Side-chain swaps in a minibinder against a DUF3151 domain protein

The target, a DUF3151 domain-containing protein from Corynebacterium hindlerae: MQLTPPPVHVPAFNSTDPYQCPGNPEAWALMAEQATDPLVKYAFARTGYHRGLDLLRANGWKGYGPVPASHAPNLGVLKAIAQLALAARAIGEDSEYDRCRALLSDCDNSVVGPLLG

The starting binder, 86 residues long: MSEKSSYRKLLKQFRREFMKRFKESGFSDERTRRIFEALFDEIEKELEKNLSPSEQKRKLKLLMIIIMDFFRDDPWEDFLEKFMKS

Predicted complex (target, then binder):
């Protein structure tokens, strides 16, 4: 029985420009944050979310367990998850909001309040 | 200048073909259709701004990344790759 997997630490990126670093989840989270149309916000947030999860899996994530915000590069992934939660709620996808919030809490519960409000 | 007009035409052509194939696909649903229509509207609006051809190409590249990511593990990948090379 596995109790708690080890913390996942993702590498840093050189840029938040999604053209330069399309794999950087923070780049897409920033695009989502700045978008005013909820449907456009959702499109950007979904991309950031997928890139974030890809990055977690590439660095040992098993689908659950700690992704601590104290490791600064991890914050970009956490922001991407949060942006999808916010965008999902904005377009009436409440079950997706709940799943993203639960995932964010499982990664690092300390950022749920600050990132989701 | 003519390159700016070319990217606007390319986007409109791609939008027409993409939405046709999306409607015919197994992934066609109203919420997803609305998301793509809003995304295309946003990018078309941005291409009408005074952007350099390089900036317009960046917007089209980002659009393609979003679409490809949305349809990961879907046979649409081959269609999108061929369109991007044309």
């Amino acid at each position: 029985m596995q109790l708690t997997p080890p913390p996942v630490h993702v590498p840093a990126f050189n840029s938040t420009d999604p053209y330069q670093c399309p794999g950087n989840p923070e780049a897409w989270a920033l695009m989502a944050e700045q978008a005013t149309d909820p449907l456009v916000k959702y499109a950007f947030a979904r991309t950031g979310y997928h890139r974030g999860l890809d990055l977690l899996r590439a660095n040992g994530w098993k689908g659950y367990g700690p992704v601590p915000a104290s490791h600064a590069p991890n914050l970009g992934v956490l922001k991407a998850i949060a942006q999808l939660a916010l965008a999902a709620r904005a377009i009436g996808e409440d079950s997706e909001y709940d799943r993203c919030r639960a995932l964010l809490s499982d990664c690092d519960n300390s950022v749920v309040g600050p990132l989701l409000g | 200048m003519s390159e700016k007009s070319s990217y606007r035409k390319l986007l409109k052509q791609f939008r027409r073909e993409f939405m046709k194939r999306f409607k015919e696909s197994g992934f066609s649903d109203e919420r997803t259709r609305r998301i793509f229509e809003a995304l295309f509207d946003e990018i078309e609006k941005e291409l009408e701004k005074n952007l350099s051809p390089s900036e317009q190409k960046r917007k089209l590249k980002l659009l393609m990344i979003i679409i490809m990511d949305f349809f990961r593990d879907d046979p649409w990948e081959d269609f999108l790759e061929k369109f991007m090379k044309s």

The target site is a largely nonpolar patch formed by Trp28, Leu39, Val40, Tyr42, Ala43 and Phe44. It is bordered by a loop carrying Asp17, Pro18 and Tyr19, by a polar stretch from Arg46 to Asp54, and by Glu93. The binder meets it with helices 2 and 3 and the following loop. All structures and binding outcomes here are computed from modeled interfaces, not measured.

The first mutant combines I35Y, L39I and I66T, and the predicted outcome is a large loss of affinity. In the starting binder, Ile35 rests against target Leu39 and Tyr42, Leu39 against target Ala43, and Ile66 against target Trp28 and Phe44. The mutant has no reliable pose. Added bulk at 35 or a hydroxyl among the aromatics at 66 could be responsible.

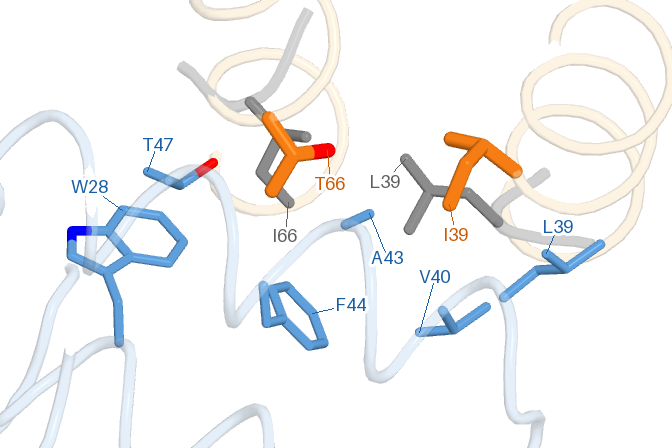
I66T and L39I near target Trp28, Ala43 and Phe44, with old side chains gray, new ones orange and target residues blue. These views use one predicted model apiece and draw its polar contacts as dashes; the description keeps to bonds found in a majority of the models.

With I35L, R58L and D69H, the binder is expected to bind far less avidly than the current lead, still the starting design. Again no pose is trustworthy. On helix 3, leucine cannot replace the salt bridge from Arg58 to target Asp17, and histidine lacks the charge that pairs Asp69 with target Arg51. Asp69 also hydrogen-bonds to target His50 in the lead.

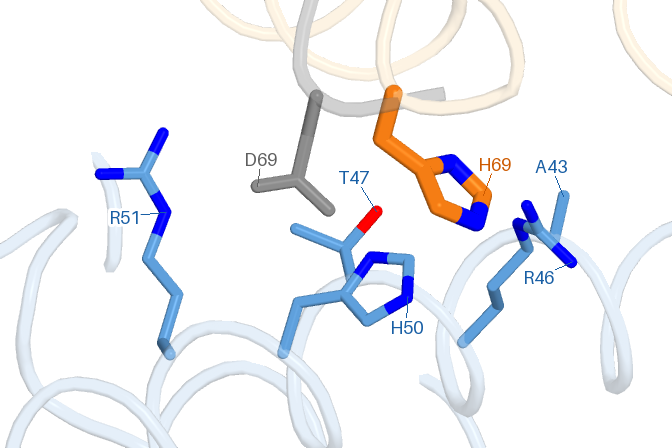
D69H, laid onto the earlier design's pose, near target Arg46, His50 and Arg51.

With R34E, I35G and I65L in place, the modeled binder plausibly binds much worse. Binder Arg34 and Ile35 normally lean on target Leu39, and Ile65 on target Trp28. No dependable pose emerges, perhaps because glycine removes a packing side chain and destabilizes helix 2.

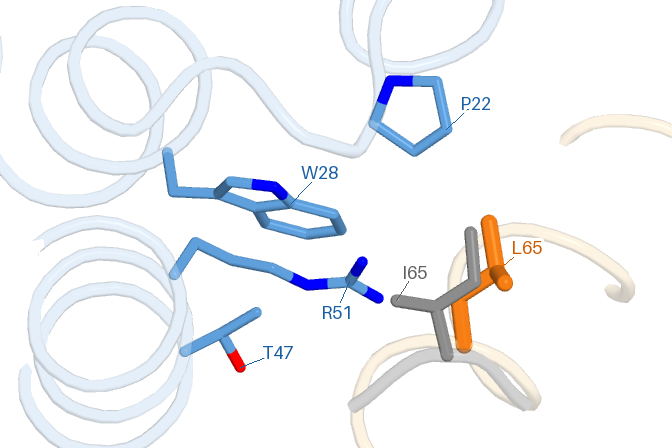
I65L near target Pro22 and Trp28.

Together, R34K, F70L and R72L seem to hurt predicted binding severely. Binder Lys34 only grazes target Leu39, while Leu70 keeps the contact Phe70 makes with target Arg46. Leu72 gives up the salt bridge to target Asp54, and binder Asp69 loses its hold on target His50. The loss probably reflects this weakened polar edge.

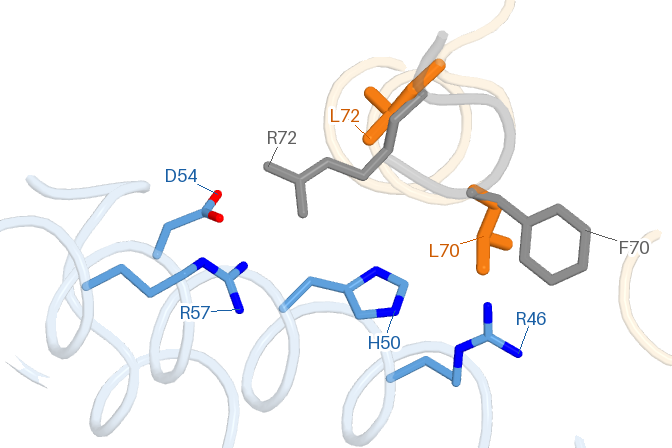
F70L and R72L near target Arg46, His50 and Asp54.

For the mutant with E42Y, K59Y and I66V, predicted affinity rises. Binder Glu42 lies against target Val40, and tyrosine there also reaches Phe44, replacing a charge with a ring better suited to a nonpolar surface. Val66 keeps target Trp28 and Phe44 and adds Ala43, while binder Leu39 now meets Phe44. Position 59 has no stable contact before or after. Better packing around Phe44 is the likely cause, though no swap is tested alone. All three carry forward in the current lead.

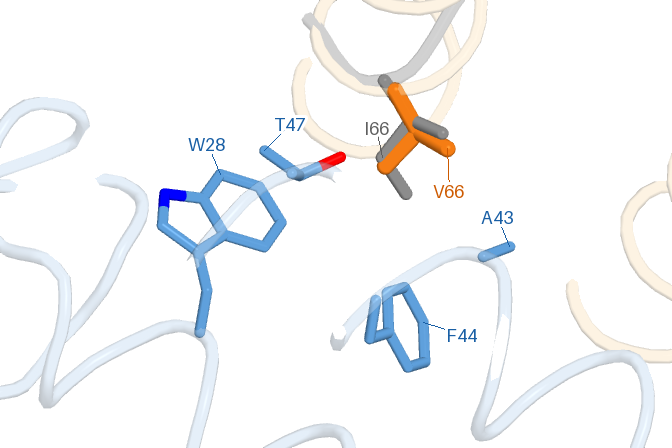
I66V near target Trp28, Ala43 and Phe44.

The computed call for R31M, R34K and R58Q is essentially no change. Binder Met31 forfeits arginine's salt bridges to target Glu93 and Glu96, and Lys34 brushes target Leu39 as lightly as arginine does. Gln58 stays against target Tyr19 without the Asp17 salt bridge, and binder Leu39 regains target Ala43. These peripheral charge pairs appear dispensable here. The swaps are not kept.

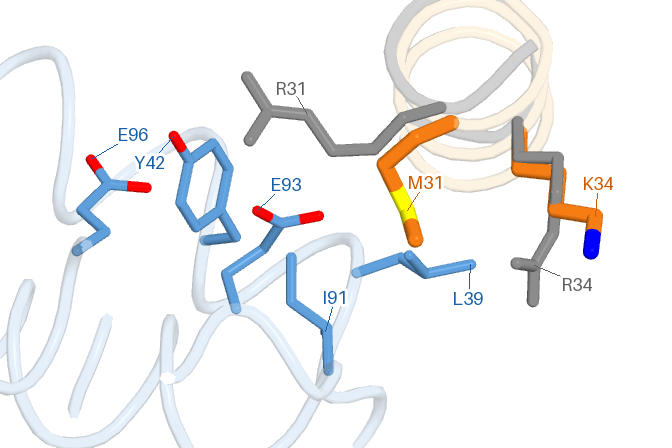
R31M and R34K near target Leu39, Glu93 and Glu96.

I35T, L62D and I65M give a large predicted loss of affinity. In the lead, binder Leu62 nestles against target Pro18 and Trp28, with Ile65 also on Trp28. The mutant cannot be placed with confidence. Aspartate at 62 would bring a charge onto nonpolar rings, and threonine at 35 offers target Leu39 and Tyr42 a smaller, more polar partner.

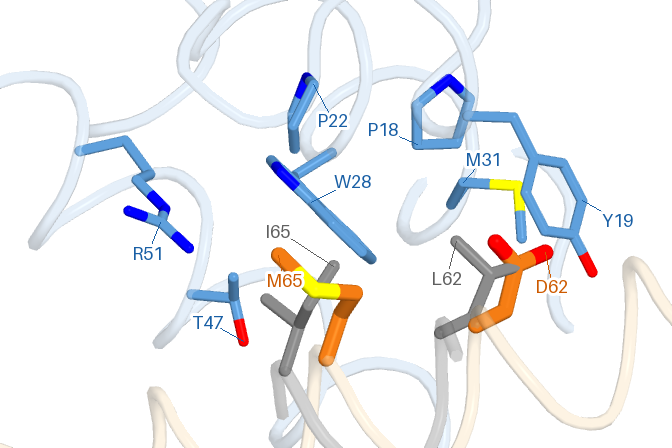
L62D and I65M near target Pro18, Tyr19 and Trp28.

A binder with I35W, F70V and R72Y is predicted to bind much less avidly than the current lead. There, Phe70 covers target Tyr42, Ala43 and Arg46, and Arg72 pairs with target Asp54. The mutant lacks a credible pose, as does every mutant so far that replaces Ile35. That position may need isoleucine's particular shape, although its swaps always come with others.

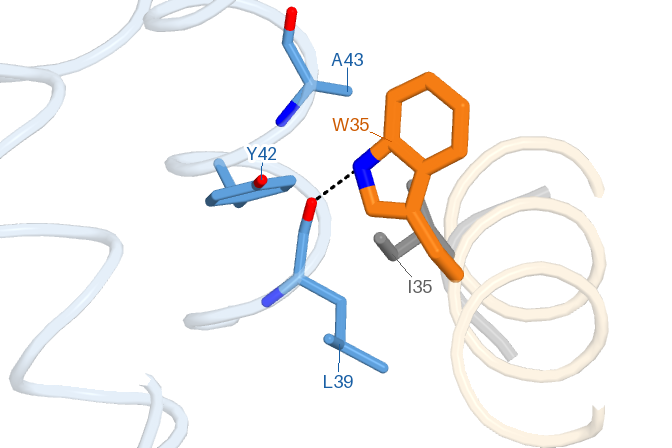
I35W near target Leu39, Tyr42 and Ala43.

Carrying Y42H, I65R and F70N, the binder plausibly binds far worse in the model. Binder His42 retains target Val40 and Phe44. Arg65 stays on target Trp28 but brings a positive charge near Arg51. Asn70 remains by target Arg46 and hydrogen-bonds to the Ala43 backbone but loses Tyr42, and binder Asp69 lets go of target His50. Repulsion and reduced nonpolar cover probably outweigh the new hydrogen bond.

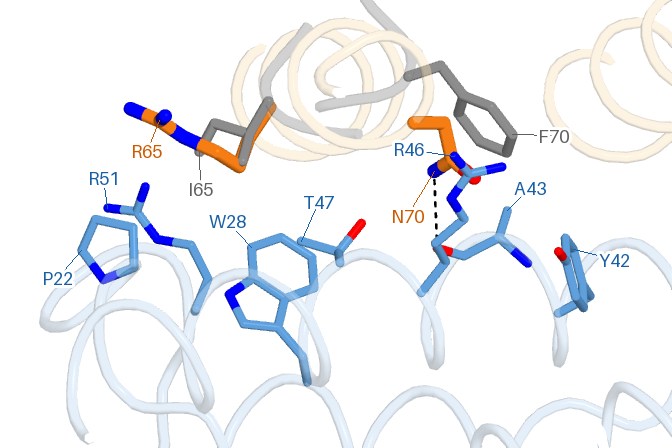
F70N and I65R near target Trp28, Ala43, Arg46 and Arg51.

The set L39I, L62H and R72Q appears to hurt predicted binding. Binder Ile39 adds target Val40 and Ala43 to Phe44, and His62 keeps target Pro18 and Trp28. Gln72, however, loses target His50 and the Asp54 salt bridge. That loss, or greater polarity at 62, may override the extra packing.

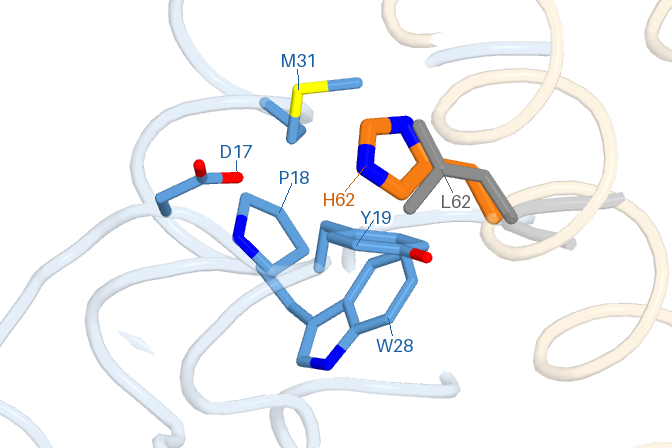
L62H near target Pro18 and Trp28.

With L39G, L62N and F70I, predicted affinity falls steeply. No convincing pose remains. Glycine removes the binder side chain that meets target Phe44, asparagine puts an amide where leucine meets target Pro18 and Trp28, and isoleucine replaces the ring beside target Arg46. Together they likely erode too much of the nonpolar interface.

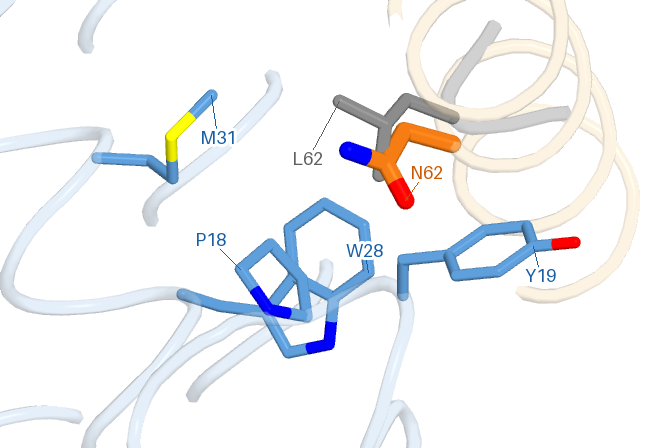
L62N near target Pro18 and Trp28.

The modeled call for A38M, R58L and I65W is a large loss. Binder Met38 touches target Leu39 as alanine does, and Leu58 keeps target Tyr19 but not the Asp17 salt bridge. Trp65 spreads from target Trp28 to Pro22 and Arg51. The contacts do not explain so large a drop, since Gln58 gives up the same bridge without net harm. Crowding at 38 or 65 is possible.

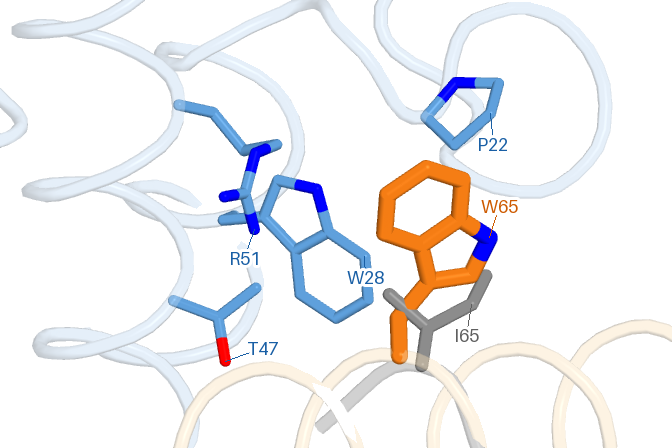
I65W near target Pro22, Trp28 and Arg51.

For R34M, L39Y and R58V, the prediction is a loss of affinity. Binder Met34 sits more firmly on target Leu39, and Tyr39 adds target Ala43 to Phe44. Val58 keeps target Tyr19 and loses Asp17. A nonpolar residue may suit that acidic loop less well than glutamine or arginine, or tyrosine may fit poorly at 39.

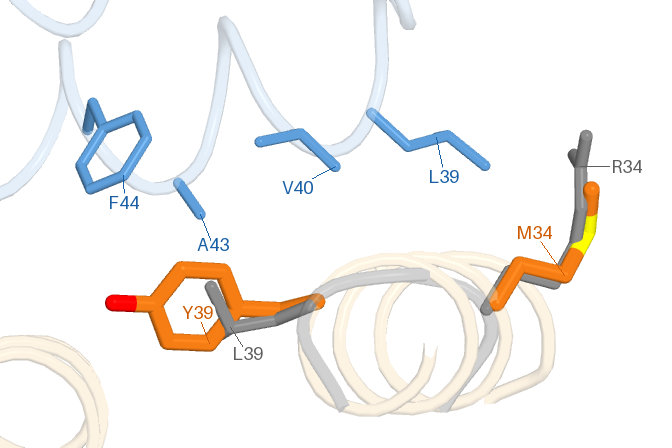
L39Y and R34M near target Leu39, Ala43 and Phe44.

The binder with R58K, D74I and D78E is expected to bind more avidly than the current lead. Lys58 preserves both the salt bridge to target Asp17 and the packing on Tyr19. Neither position 74, in a loop, nor 78, on helix 4, contacts the target consistently before or after. Binder Arg72 is no longer close to the like charge of target Arg51, which may help, but the contacts otherwise leave the gain unexplained. All three swaps join the lead.

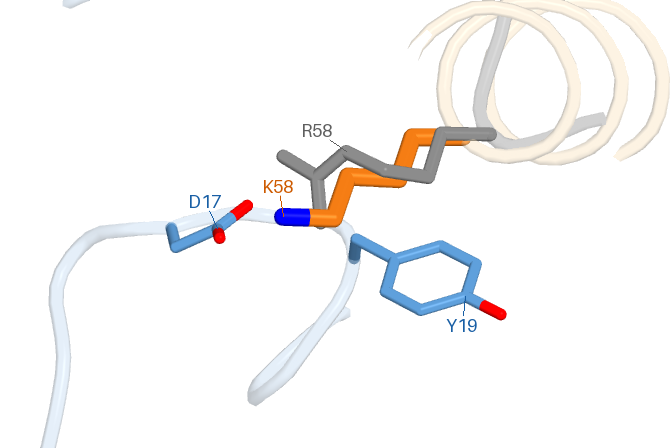
R58K near target Asp17 and Tyr19.

With R31F, I43V and I65L, the binder plausibly binds about the same, as modeled. Binder Phe31 trades the salt bridge to target Glu93 for packing on Tyr42 and Ile91. Leu65 adds target Pro22 to Trp28, position 43 stays off the target, and binder Asp69 loses a backbone hydrogen bond with target Arg46. Leucine is thus tolerated at 65, suggesting that its earlier partners, R34E and I35G, cause that mutant's collapse. The lead is unchanged.

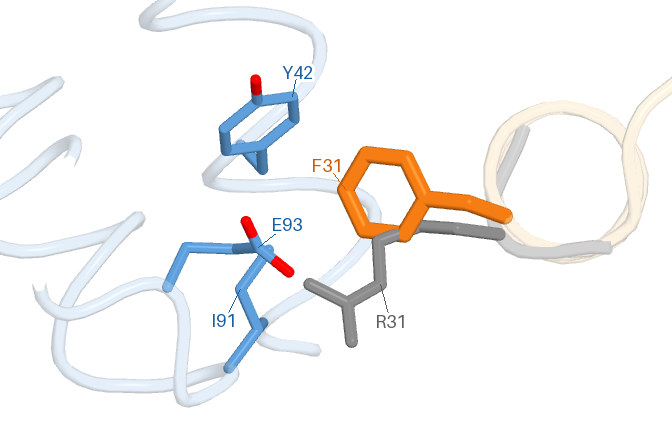
R31F near target Tyr42, Ile91 and Glu93.

L39I, K58I and F70W together seem to weaken predicted binding. Binder Ile39 keeps target Phe44, while Ile58 holds target Tyr19 but loses Asp17. Trp70 adds target Tyr42 to Arg46. Binder Val66 loses target Ala43, and Asp69 exchanges its bonds with target Arg46 for a salt bridge to Arg51. The larger ring may displace its neighbors.

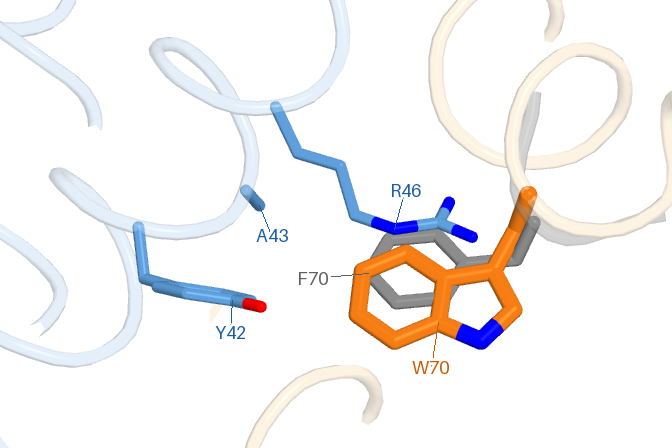
F70W near target Tyr42, Ala43 and Arg46.

For the L39F, Y42W and K61Q mutant, predicted affinity falls. Binder Phe39 adds target Val40 and Ala43, Trp42 adds target Met31, and Phe70 regains target Tyr42. Gln61, however, loses the hydrogen bond that Lys61 makes to the target Tyr19 backbone and only skims that residue. The wider packing apparently does not compensate, or the larger rings fit less well.

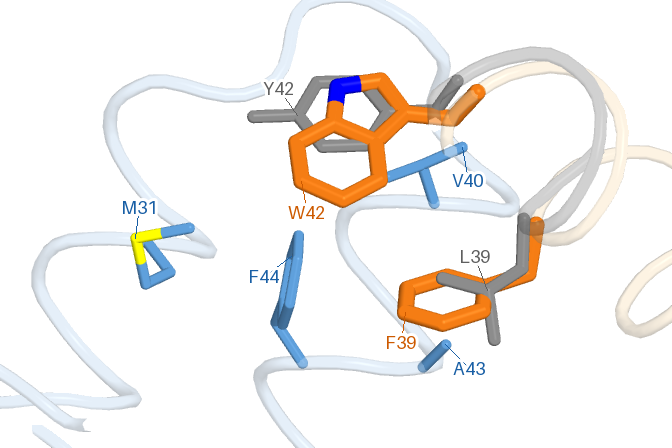
Y42W and L39F near target Met31, Val40, Ala43 and Phe44.

The best design overall carries E42Y, R58K, K59Y, I66V, D74I and D78E. It has a confidently modeled interface and is predicted to bind better than the starting design.

Its sequence: MSEKSSYRKLLKQFRREFMKRFKESGFSDERTRRIFEALFDYIEKELEKNLSPSEQKKYLKLLMIVIMDFFRDIPWEEFLEKFMKS

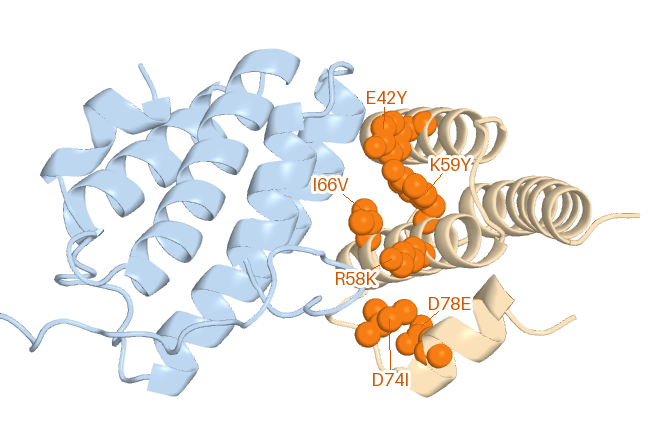
The final complex, with the target pale blue, the binder pale orange and side chains that differ from the start as orange spheres.

The predictions favor a closely fitted nonpolar center, with the caveat that every swap is judged in combination. Binder Ile35 covers target Leu39, Tyr42 and Ala43. Binder Leu39, Tyr42 and Val66 gather around target Phe44, while Leu62, Val66 and isoleucine or leucine at 65 cover target Trp28. Binder Phe70 lies against target Arg46. Every mutant that alters binder position 35, 39, 62 or 70 is predicted to bind worse.

At the edges, the models favor binder Asp69 by target Arg46 and His50, Arg72 by target Asp54, Lys61 at the target Tyr19 backbone, and a long polar side chain at 58, lysine in the best design, by target Asp17. Binder position 31 is permissive, and lysine is tolerated at 34. The predictions argue against glycine or polar residues in the nonpolar center, a positive charge at 65, a nonpolar residue at 58, and larger rings that merely add contacts.